Nanobody mutations against a Terrabacteria group transposase

Target, a transposase from the Terrabacteria group, possibly a single domain: MGKRLNEETRLQIVKEALAGIKVGVLARMYTIHPETIRGWIREHRDEITPDEIPLADEHVQELQRLQEVESRYEKAVKVLGEKELEIEILRELLKKKNPAYLKPTK

Starting nanobody, numbered sequentially along the chain: QVQLVESGGGLVQAGGSLRLSCAASGFTYNINIMAWYRQAPGKEREWVAAIFVEVDYTKYADSVKGRFTISRDNAKNTVYLQMNSLKPEDTAVYYCYVLGLRRYWGQGTQVTVSA

A model of the two together, with the target as the first chain:
Amino acid sequence: MGKRLNEETRLQIVKEALAGIKVGVLARMYTIHPETIRGWIREHRDEITPDEIPLADEHVQELQRLQEVESRYEKAVKVLGEKELEIEILRELLKKKNPAYLKPTK
Amino acid sequence: QVQLVESGGGLVQAGGSLRLSCAASGFTYNINIMAWYRQAPGKEREWVAAIFVEVDYTKYADSVKGRFTISRDNAKNTVYLQMNSLKPEDTAVYYCYVLGLRRYWGQGTQVTVSA
Repeated sequence: MGKRLNEETRLQIVKEALAGIKVGVLARMYTIHPETIRGWIREHRDEITPDEIPLADEHVQELQRLQEVESRYEKAVKVLGEKELEIEILRELLKKKNPAYLKPTK
Repeated sequence: QVQLVESGGGLVQAGGSLRLSCAASGFTYNINIMAWYRQAPGKEREWVAAIFVEVDYTKYADSVKGRFTISRDNAKNTVYLQMNSLKPEDTAVYYCYVLGLRRYWGQGTQVTVSA
């Protein structure tokens, strides 16, 4: 049987999710399996109104900023991967025409 | 500059319908909650309907369930409130609310429901 968080902490995590923090970010921050958090969201979302969302809270603002940084990182990694694939395609085309011009990069 | 522009208010007879719109502009980050509040004369501002964007969940106050529908147009960053079967008790200034990194409020649009 795994460790259980008290009701207050579970409700706080659900409120952070309703405030727009992705479940993946919450799962990593609190070291909780994402499906556990999704279950808490389904259980508690009917109990929470927009007035109860912790607003102007520096904690929530920091989680939103962390989420934005992570999103930018993921996009940057994707673009790098696409560019690396494009470079490999161009190298193959150059090999077919003139292999002596190719210089490997690391 | 963040702006919320409300429209669609007015005078309507009981049993009638109105559709409120709120166009959100100037946001450089994700919008996390879109909602409508209302304030009747002599009363505190109260929540009416909300969309919790990340969890894709929509919630209504008990007083408007079955009569009001909140929706959004993802392409236009616009939130709507379709108000059907209007009652004199629905008379209020209706405010658009958006939560991004901060809370933002519209200036309000008057809805008046005559008997």

All structures here were predicted, and every binding outcome was computed from their interfaces rather than measured.

Step 1. The nanobody mutations F52→V + Y57→T made predicted binding much weaker than for the starting design, which remained the incumbent. In CDR2, F52 had rested against target L18, P50 and I53, while Y57 lay along target R45 and hydrogen-bonded to D46. The variant could not be placed reliably, perhaps because two short side chains could not cover the same surface.

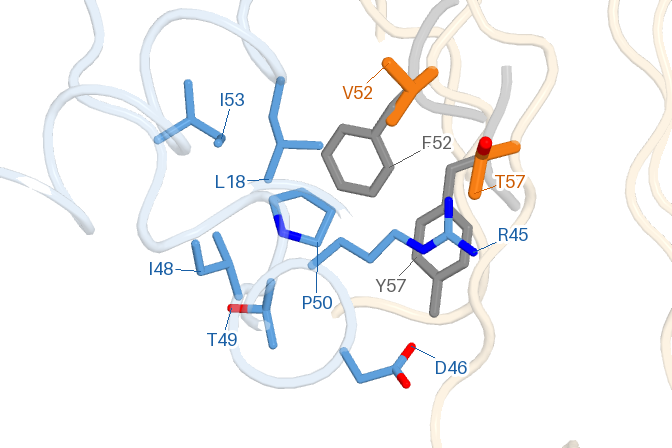
F52→V + Y57→T overlaid on the earlier pose, with old side chains gray, new ones orange, and target residues, including L18, R45, D46 and P50, blue. Only one of the repeated predictions is pictured each time, with dashes for its possible hydrogen bonds; the discussion ignores those that don't recur across predictions.

Step 2. With Y57→W + K59→Y, predicted affinity fell sharply. Binder K59 had hydrogen-bonded to the backbone of target D46 and touched I48 and T49. The model found no dependable binding mode, so the bulkier ring at 57 and the lost charge at 59 were both suspects.

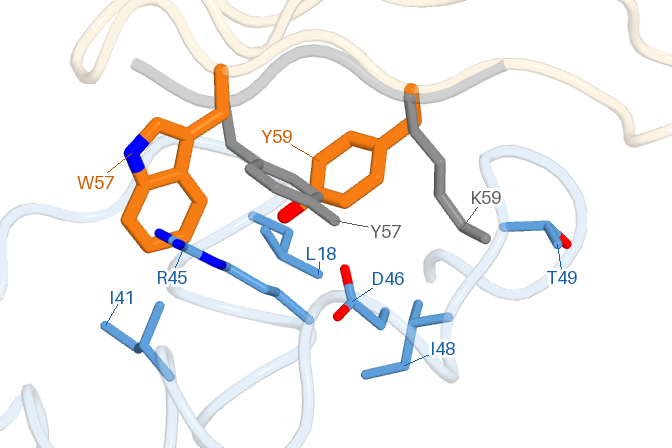
Y57→W + K59→Y overlaid on the earlier pose, beside target R45, D46, I48 and T49.

Step 3. F52→D + Y97→M left the nanobody far less likely to bind, by the model. Binder Y97 had only grazed target L55, whereas F52 had covered a nonpolar patch. Burying a carboxylate there would plausibly be costly, although the variant's placement was too uncertain to show it.

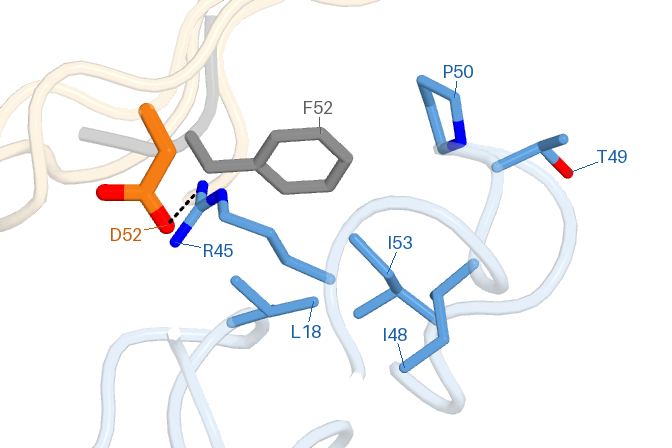
F52→D near target L18, P50 and I53.

Step 4. Predicted affinity was much lower for F52→L + K59→R, again without a trustworthy complex. Leucine kept the hydrophobicity that suited target L18 and P50, and arginine kept the positive charge near target D46. Shape therefore seemed to matter at one or both positions.

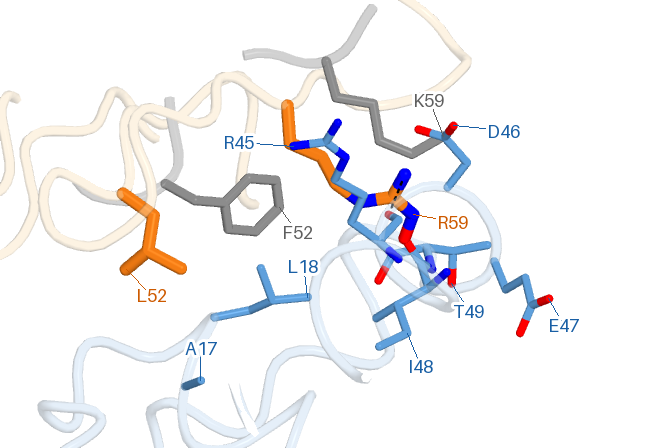
F52→L + K59→R with target L18, D46, I48 and T49.

Step 5. N32→Y + E54→N + Y57→D + R103→I greatly weakened predicted binding. Binder N32 had hydrogen-bonded to the backbone of target A19, E54 had met target G20 and K22, and R103 had leaned on target L55. With Y57 also replaced and no settled pose, the loss could not be assigned to one mutation.

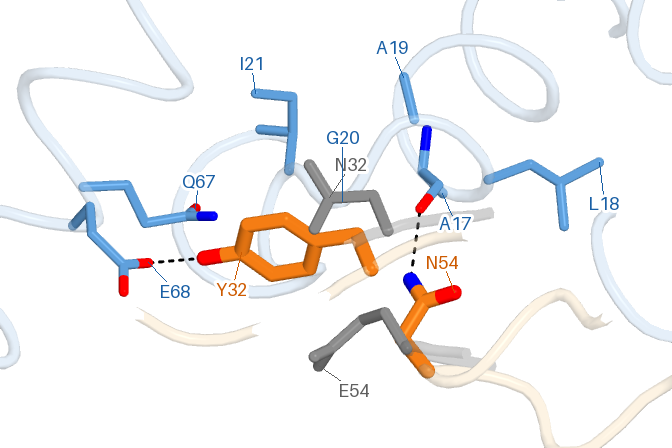
N32→Y + E54→N around target A19, G20 and I21.

Step 6. For Y57→R + L99→R + G100→M + L101→I, predicted affinity dropped steeply. In CDR3, L99 had touched target A19 and L55, L101 had met target Q64, and G100 had just brushed it. No reliable complex emerged. Placing one arginine beside target R45 and another against nonpolar residues may have contributed.

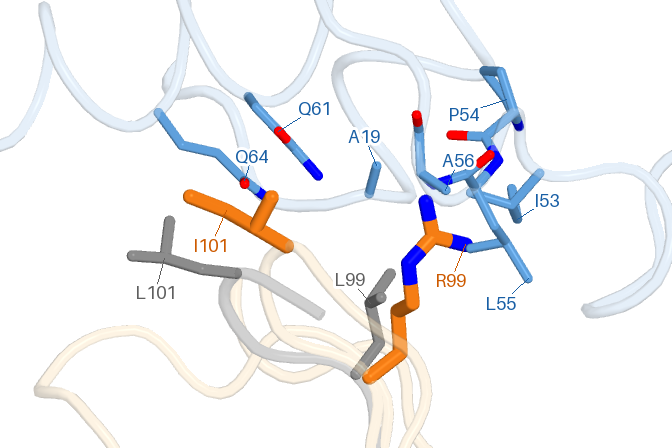
L99→R + L101→I overlaid on the earlier pose, near target A19, L55 and Q64.

Step 7. N32→L + L99→F gave weaker predicted binding. Binder L32 kept contact with target G20, but its nonpolar side chain could not replace the hydrogen bond to A19. Binder F99 left target A19 for Q64 while retaining L55, and binder I33 shifted from target I53 to L55. Losing hold of target A19 was a plausible cost.

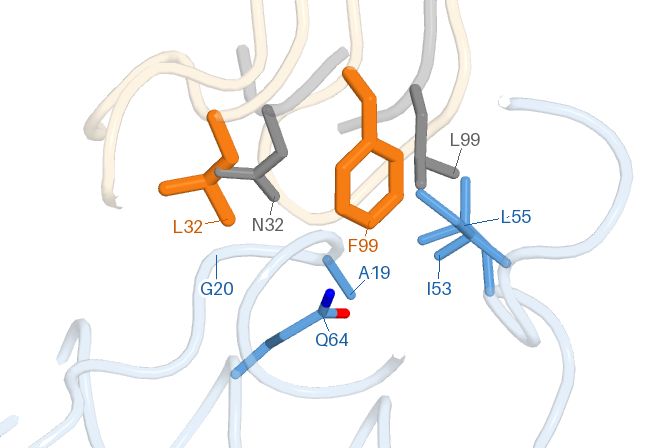
N32→L + L99→F with target A19, G20, L55 and Q64.

Step 8. With F52→Y + L101→R, predicted affinity rose, and the variant became the incumbent. Binder Y52 kept a ring against target L18 and added a hydrogen bond to the I48 backbone, though contacts with P50 and I53 faded. Binder R101 traded contact with target Q64 for a salt bridge to E68. Binder Y37, V55 and Y57 also settled against target D51, L18 and D46, respectively. Either new polar interaction could have helped.

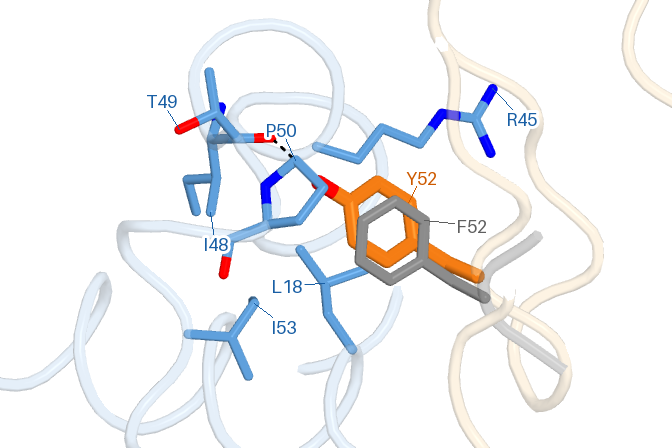
F52→Y beside target L18, I48, P50 and I53.

Step 9. Y57→F + L99→T strengthened predicted binding, and both mutations were carried forward. Binder F57 gave up the hydrogen bond to target D46 but still lay against R45 and D46, suggesting that the ring mattered more than its hydroxyl. Binder L99 had by then only skimmed target A19 and I53, whereas the smaller T99 sat against target L55.

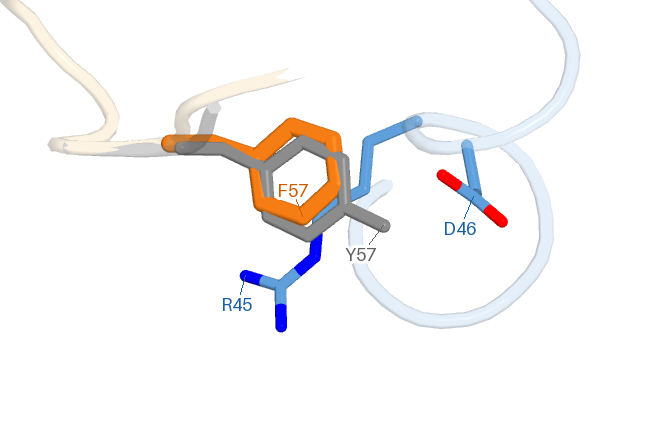
Y57→F next to target R45 and D46.

Step 10. Predicted affinity was far lower after Y29→F + F57→L. In CDR1, F29 retained little of the contact Y29 had made with target E68. Binder L57 kept target R45 but lost D46, and nearby V55 came away from target L18 and I41. A salt bridge from binder R101 to target E68, absent in the incumbent, reappeared but apparently did not compensate.

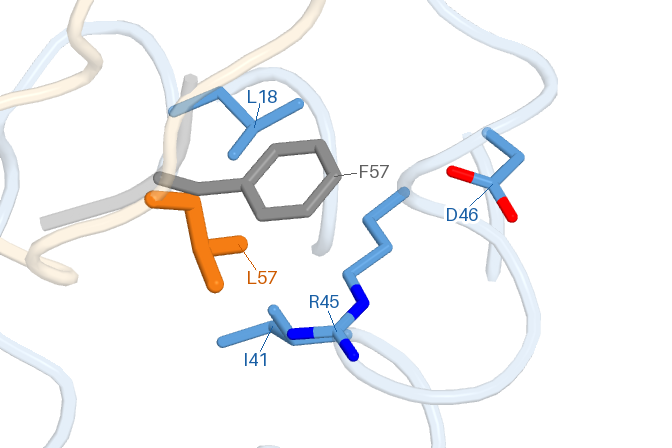
F57→L with target L18, I41, R45 and D46.

Step 11. F57→G + R101→L made the nanobody less likely to bind, by the model. Glycine left no steady contact at 57, and binder Y37 loosened against target D51. Binder L101, however, rested on target R65 and E68, where R101 had made only glancing contacts. The backbones of binder T28 and N30 gained hydrogen bonds to target R72 and E68, respectively. These gains may explain why the fall was smaller than in step 10.

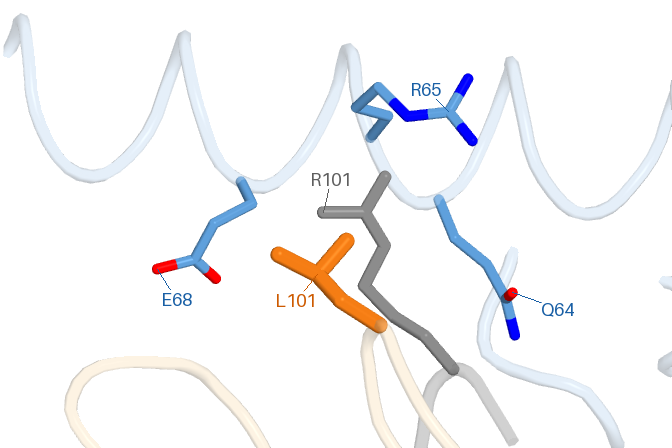
R101→L near target Q64, R65 and E68.

Step 12. I31→P + T58→I + Y97→S + G100→S raised predicted affinity and gave a new incumbent. None of the four new residues touched the target steadily, and hydrogen bonds from binder G100 to target Q64 and binder N32 to target A19 disappeared. Binder R103, though, gained a salt bridge to target D51 and a hydrogen bond to the P50 backbone. The benefit was probably indirect, perhaps through loop shape, and no single mutation could be credited.

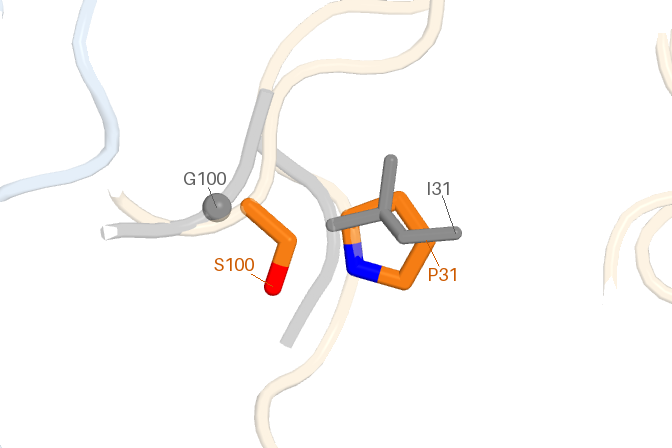
I31→P + G100→S, with no target residue close enough to be drawn.

Step 13. Predicted binding was much weaker with N32→A + V55→M. Binder A32 hardly reached target A19 and G20, and M55 kept target A17 and I41 but lost L18. Binder F57 and K59 both loosened against target D46, as did binder Y37 against target D51. The longer methionine may have unsettled CDR2, although the shortened residue 32 could also have been responsible.

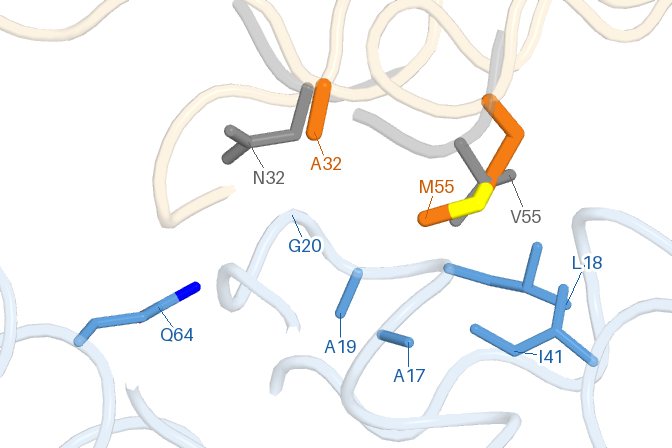
N32→A + V55→M around target A17, L18, A19, G20 and I41.

Step 14. Y29→R + N32→Q + V55→W + T99→I lowered predicted affinity. Binder R29 formed a salt bridge to target E68, Q32 preserved the contacts of N32, I99 added target I53, and the R101 backbone bonded to target Q64. Binder W55 exchanged target A17 for V23, while binder E54 lost target G20 and K22 and binder Y52 lost target I53. Tryptophan's bulk may have displaced its CDR2 neighbours, outweighing the gains.

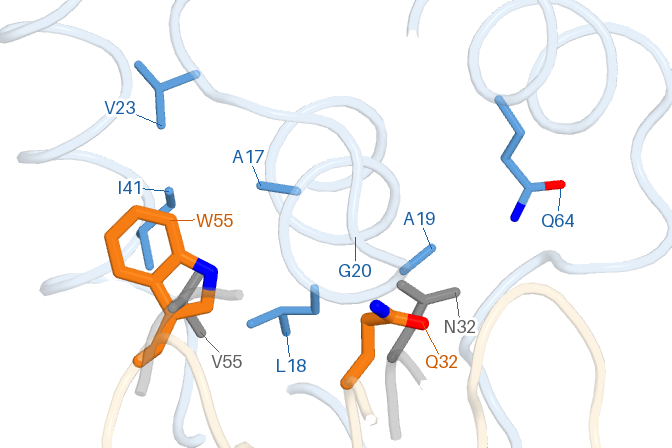
N32→Q + V55→W with target A17, L18, G20, V23 and I41.

Step 15. After Y29→A + K59→N + T99→I + R103→M, predicted binding was weaker. Binder A29 no longer reached target E68, while I99 still met target L55. Neutral N59 and M103 barely reached the target, giving up the salt bridges to D46 and D51 and two hydrogen bonds to its backbone. Those losses seemed the likeliest cause, though binder V55 also slipped from target L18 and I41.

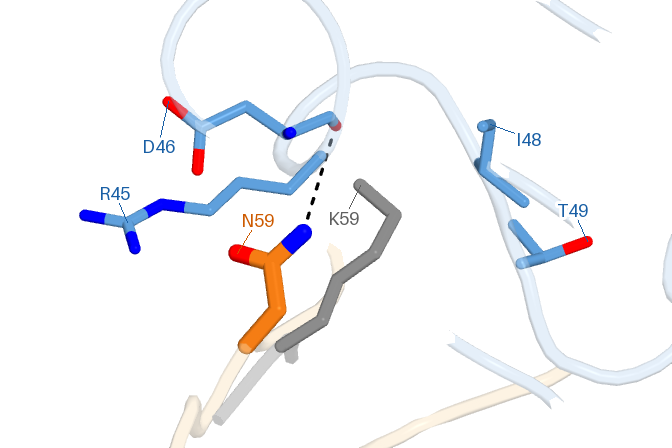
K59→N beside target R45, D46, I48 and T49.

Step 16. I33→V + E54→H + F57→R + R103→T left the design far less likely to bind, by the model, and its position on the target was unresolved. The mutations shortened the side chain touching target I53, removed an acid near target K22, put a positive charge beside target R45 and took away the partner of target D51. Any of these could have hurt.

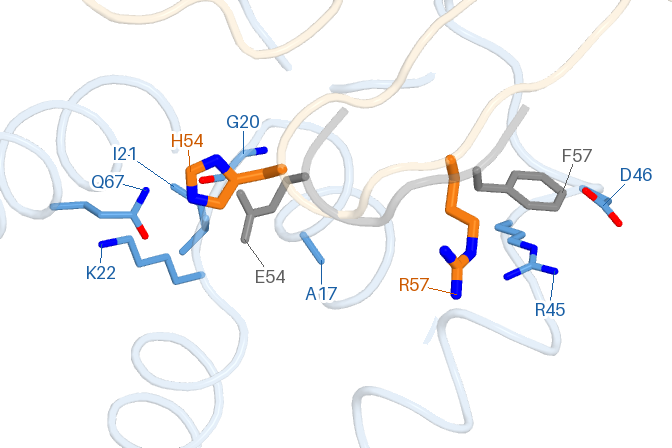
E54→H + F57→R near target G20, K22, R45 and D46.

Step 17. Predicted affinity fell heavily with Y29→R + Y52→S + E54→S + R103→V, and no credible pose was found. Binder Y52 had by then spanned target L18, P50 and I53 while bonding to the I48 backbone, a reach that serine lacks. Like every earlier variant without a ring at 52, this one could not be placed, though other mutations always accompanied that loss.

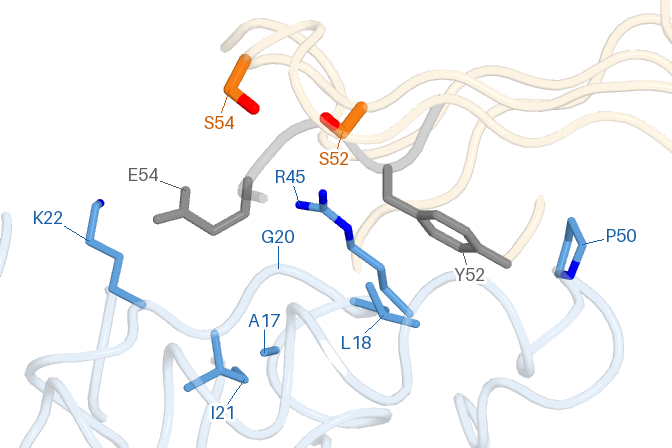
Y52→S + E54→S overlaid on the earlier pose, with target L18, G20, K22 and P50.

Step 18. I33→L + E54→L produced weaker predicted binding. Binder L33 moved from target I53 to P50, and L54 kept target G20 but lost K22, whose positive charge probably suited glutamate better. Binder N32 regained its hydrogen bond to target A19, but the R103 salt bridge to target D51 broke and binder Y37 loosened there.

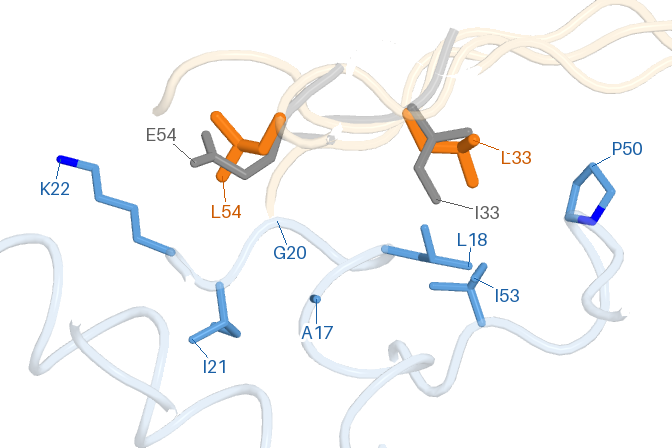
I33→L + E54→L near target G20, K22, P50 and I53.

Step 19. With F57→D + R103→Y, predicted affinity was much lower. Binder D57 formed a salt bridge to target R45 but lost D46, which may have repelled it. Binder Y103 kept the hydrogen bond to the target P50 backbone and contact with L55, but could not pair its charge with D51 as arginine had. Binder K59 also left target T49. The new salt bridge evidently did not offset these losses.

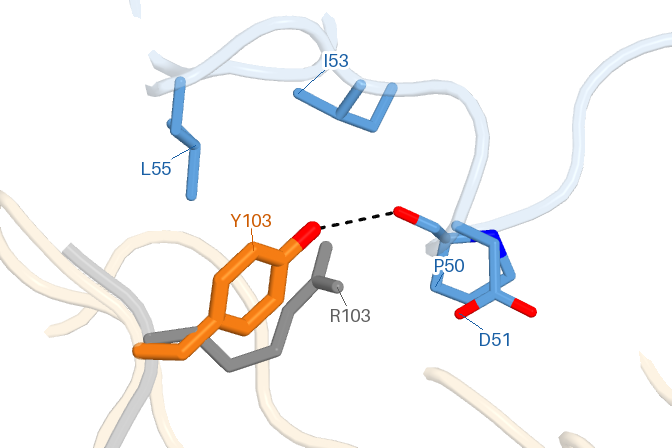
R103→Y beside target P50, D51, I53 and L55.

The best design was the incumbent from step 12, carrying I31→P + F52→Y + Y57→F + T58→I + Y97→S + L99→T + G100→S + L101→R. Its predicted binding was much stronger than that of the starting nanobody, and its interface was modelled with moderate confidence.

Final sequence: QVQLVESGGGLVQAGGSLRLSCAASGFTYNPNIMAWYRQAPGKEREWVAAIYVEVDFIKYADSVKGRFTISRDNAKNTVYLQMNSLKPEDTAVYYCSVTSRRRYWGQGTQVTVSA

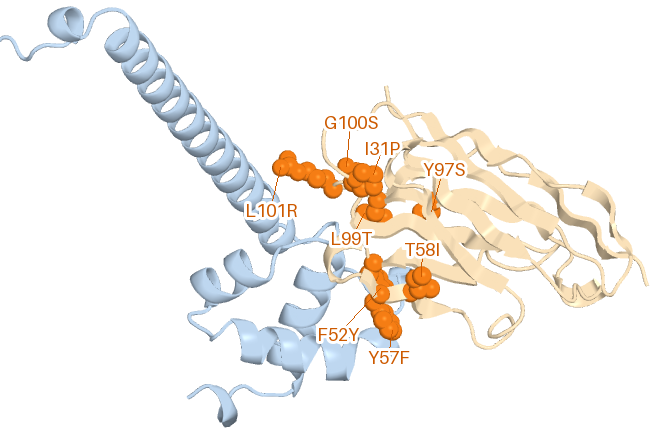
The whole final complex, with the target pale blue, the binder pale orange, and side chains that differ from the start as orange spheres.

Mutations always came in groups, so single-position preferences remained inferences. The predictions favored a CDR2 built around two aromatic rings: tyrosine at binder 52, covering target L18, P50 and I53 and bonding to the I48 backbone, and phenylalanine at binder 57, against target R45 and D46. Between them, they favored a compact valine at 55 against target A17, L18 and I41, and glutamate at 54 near target K22. The target's acidic D46 and D51 were best matched by binder K59 and R103.

Around this core, the favored design kept binder Y29 at target E68, N32 at target A19 and G20, I33 at target I53, and a small T99 at target L55. Framework Y37 bonded to target D51, and framework W47 lay on target T49 and P50. The predictions argued against nonaromatic residues at binder 52 or 57, larger side chains at 55, and giving up the charges at 54, 59 or 103. New salt bridges did not rescue variants that disturbed these CDR2 contacts.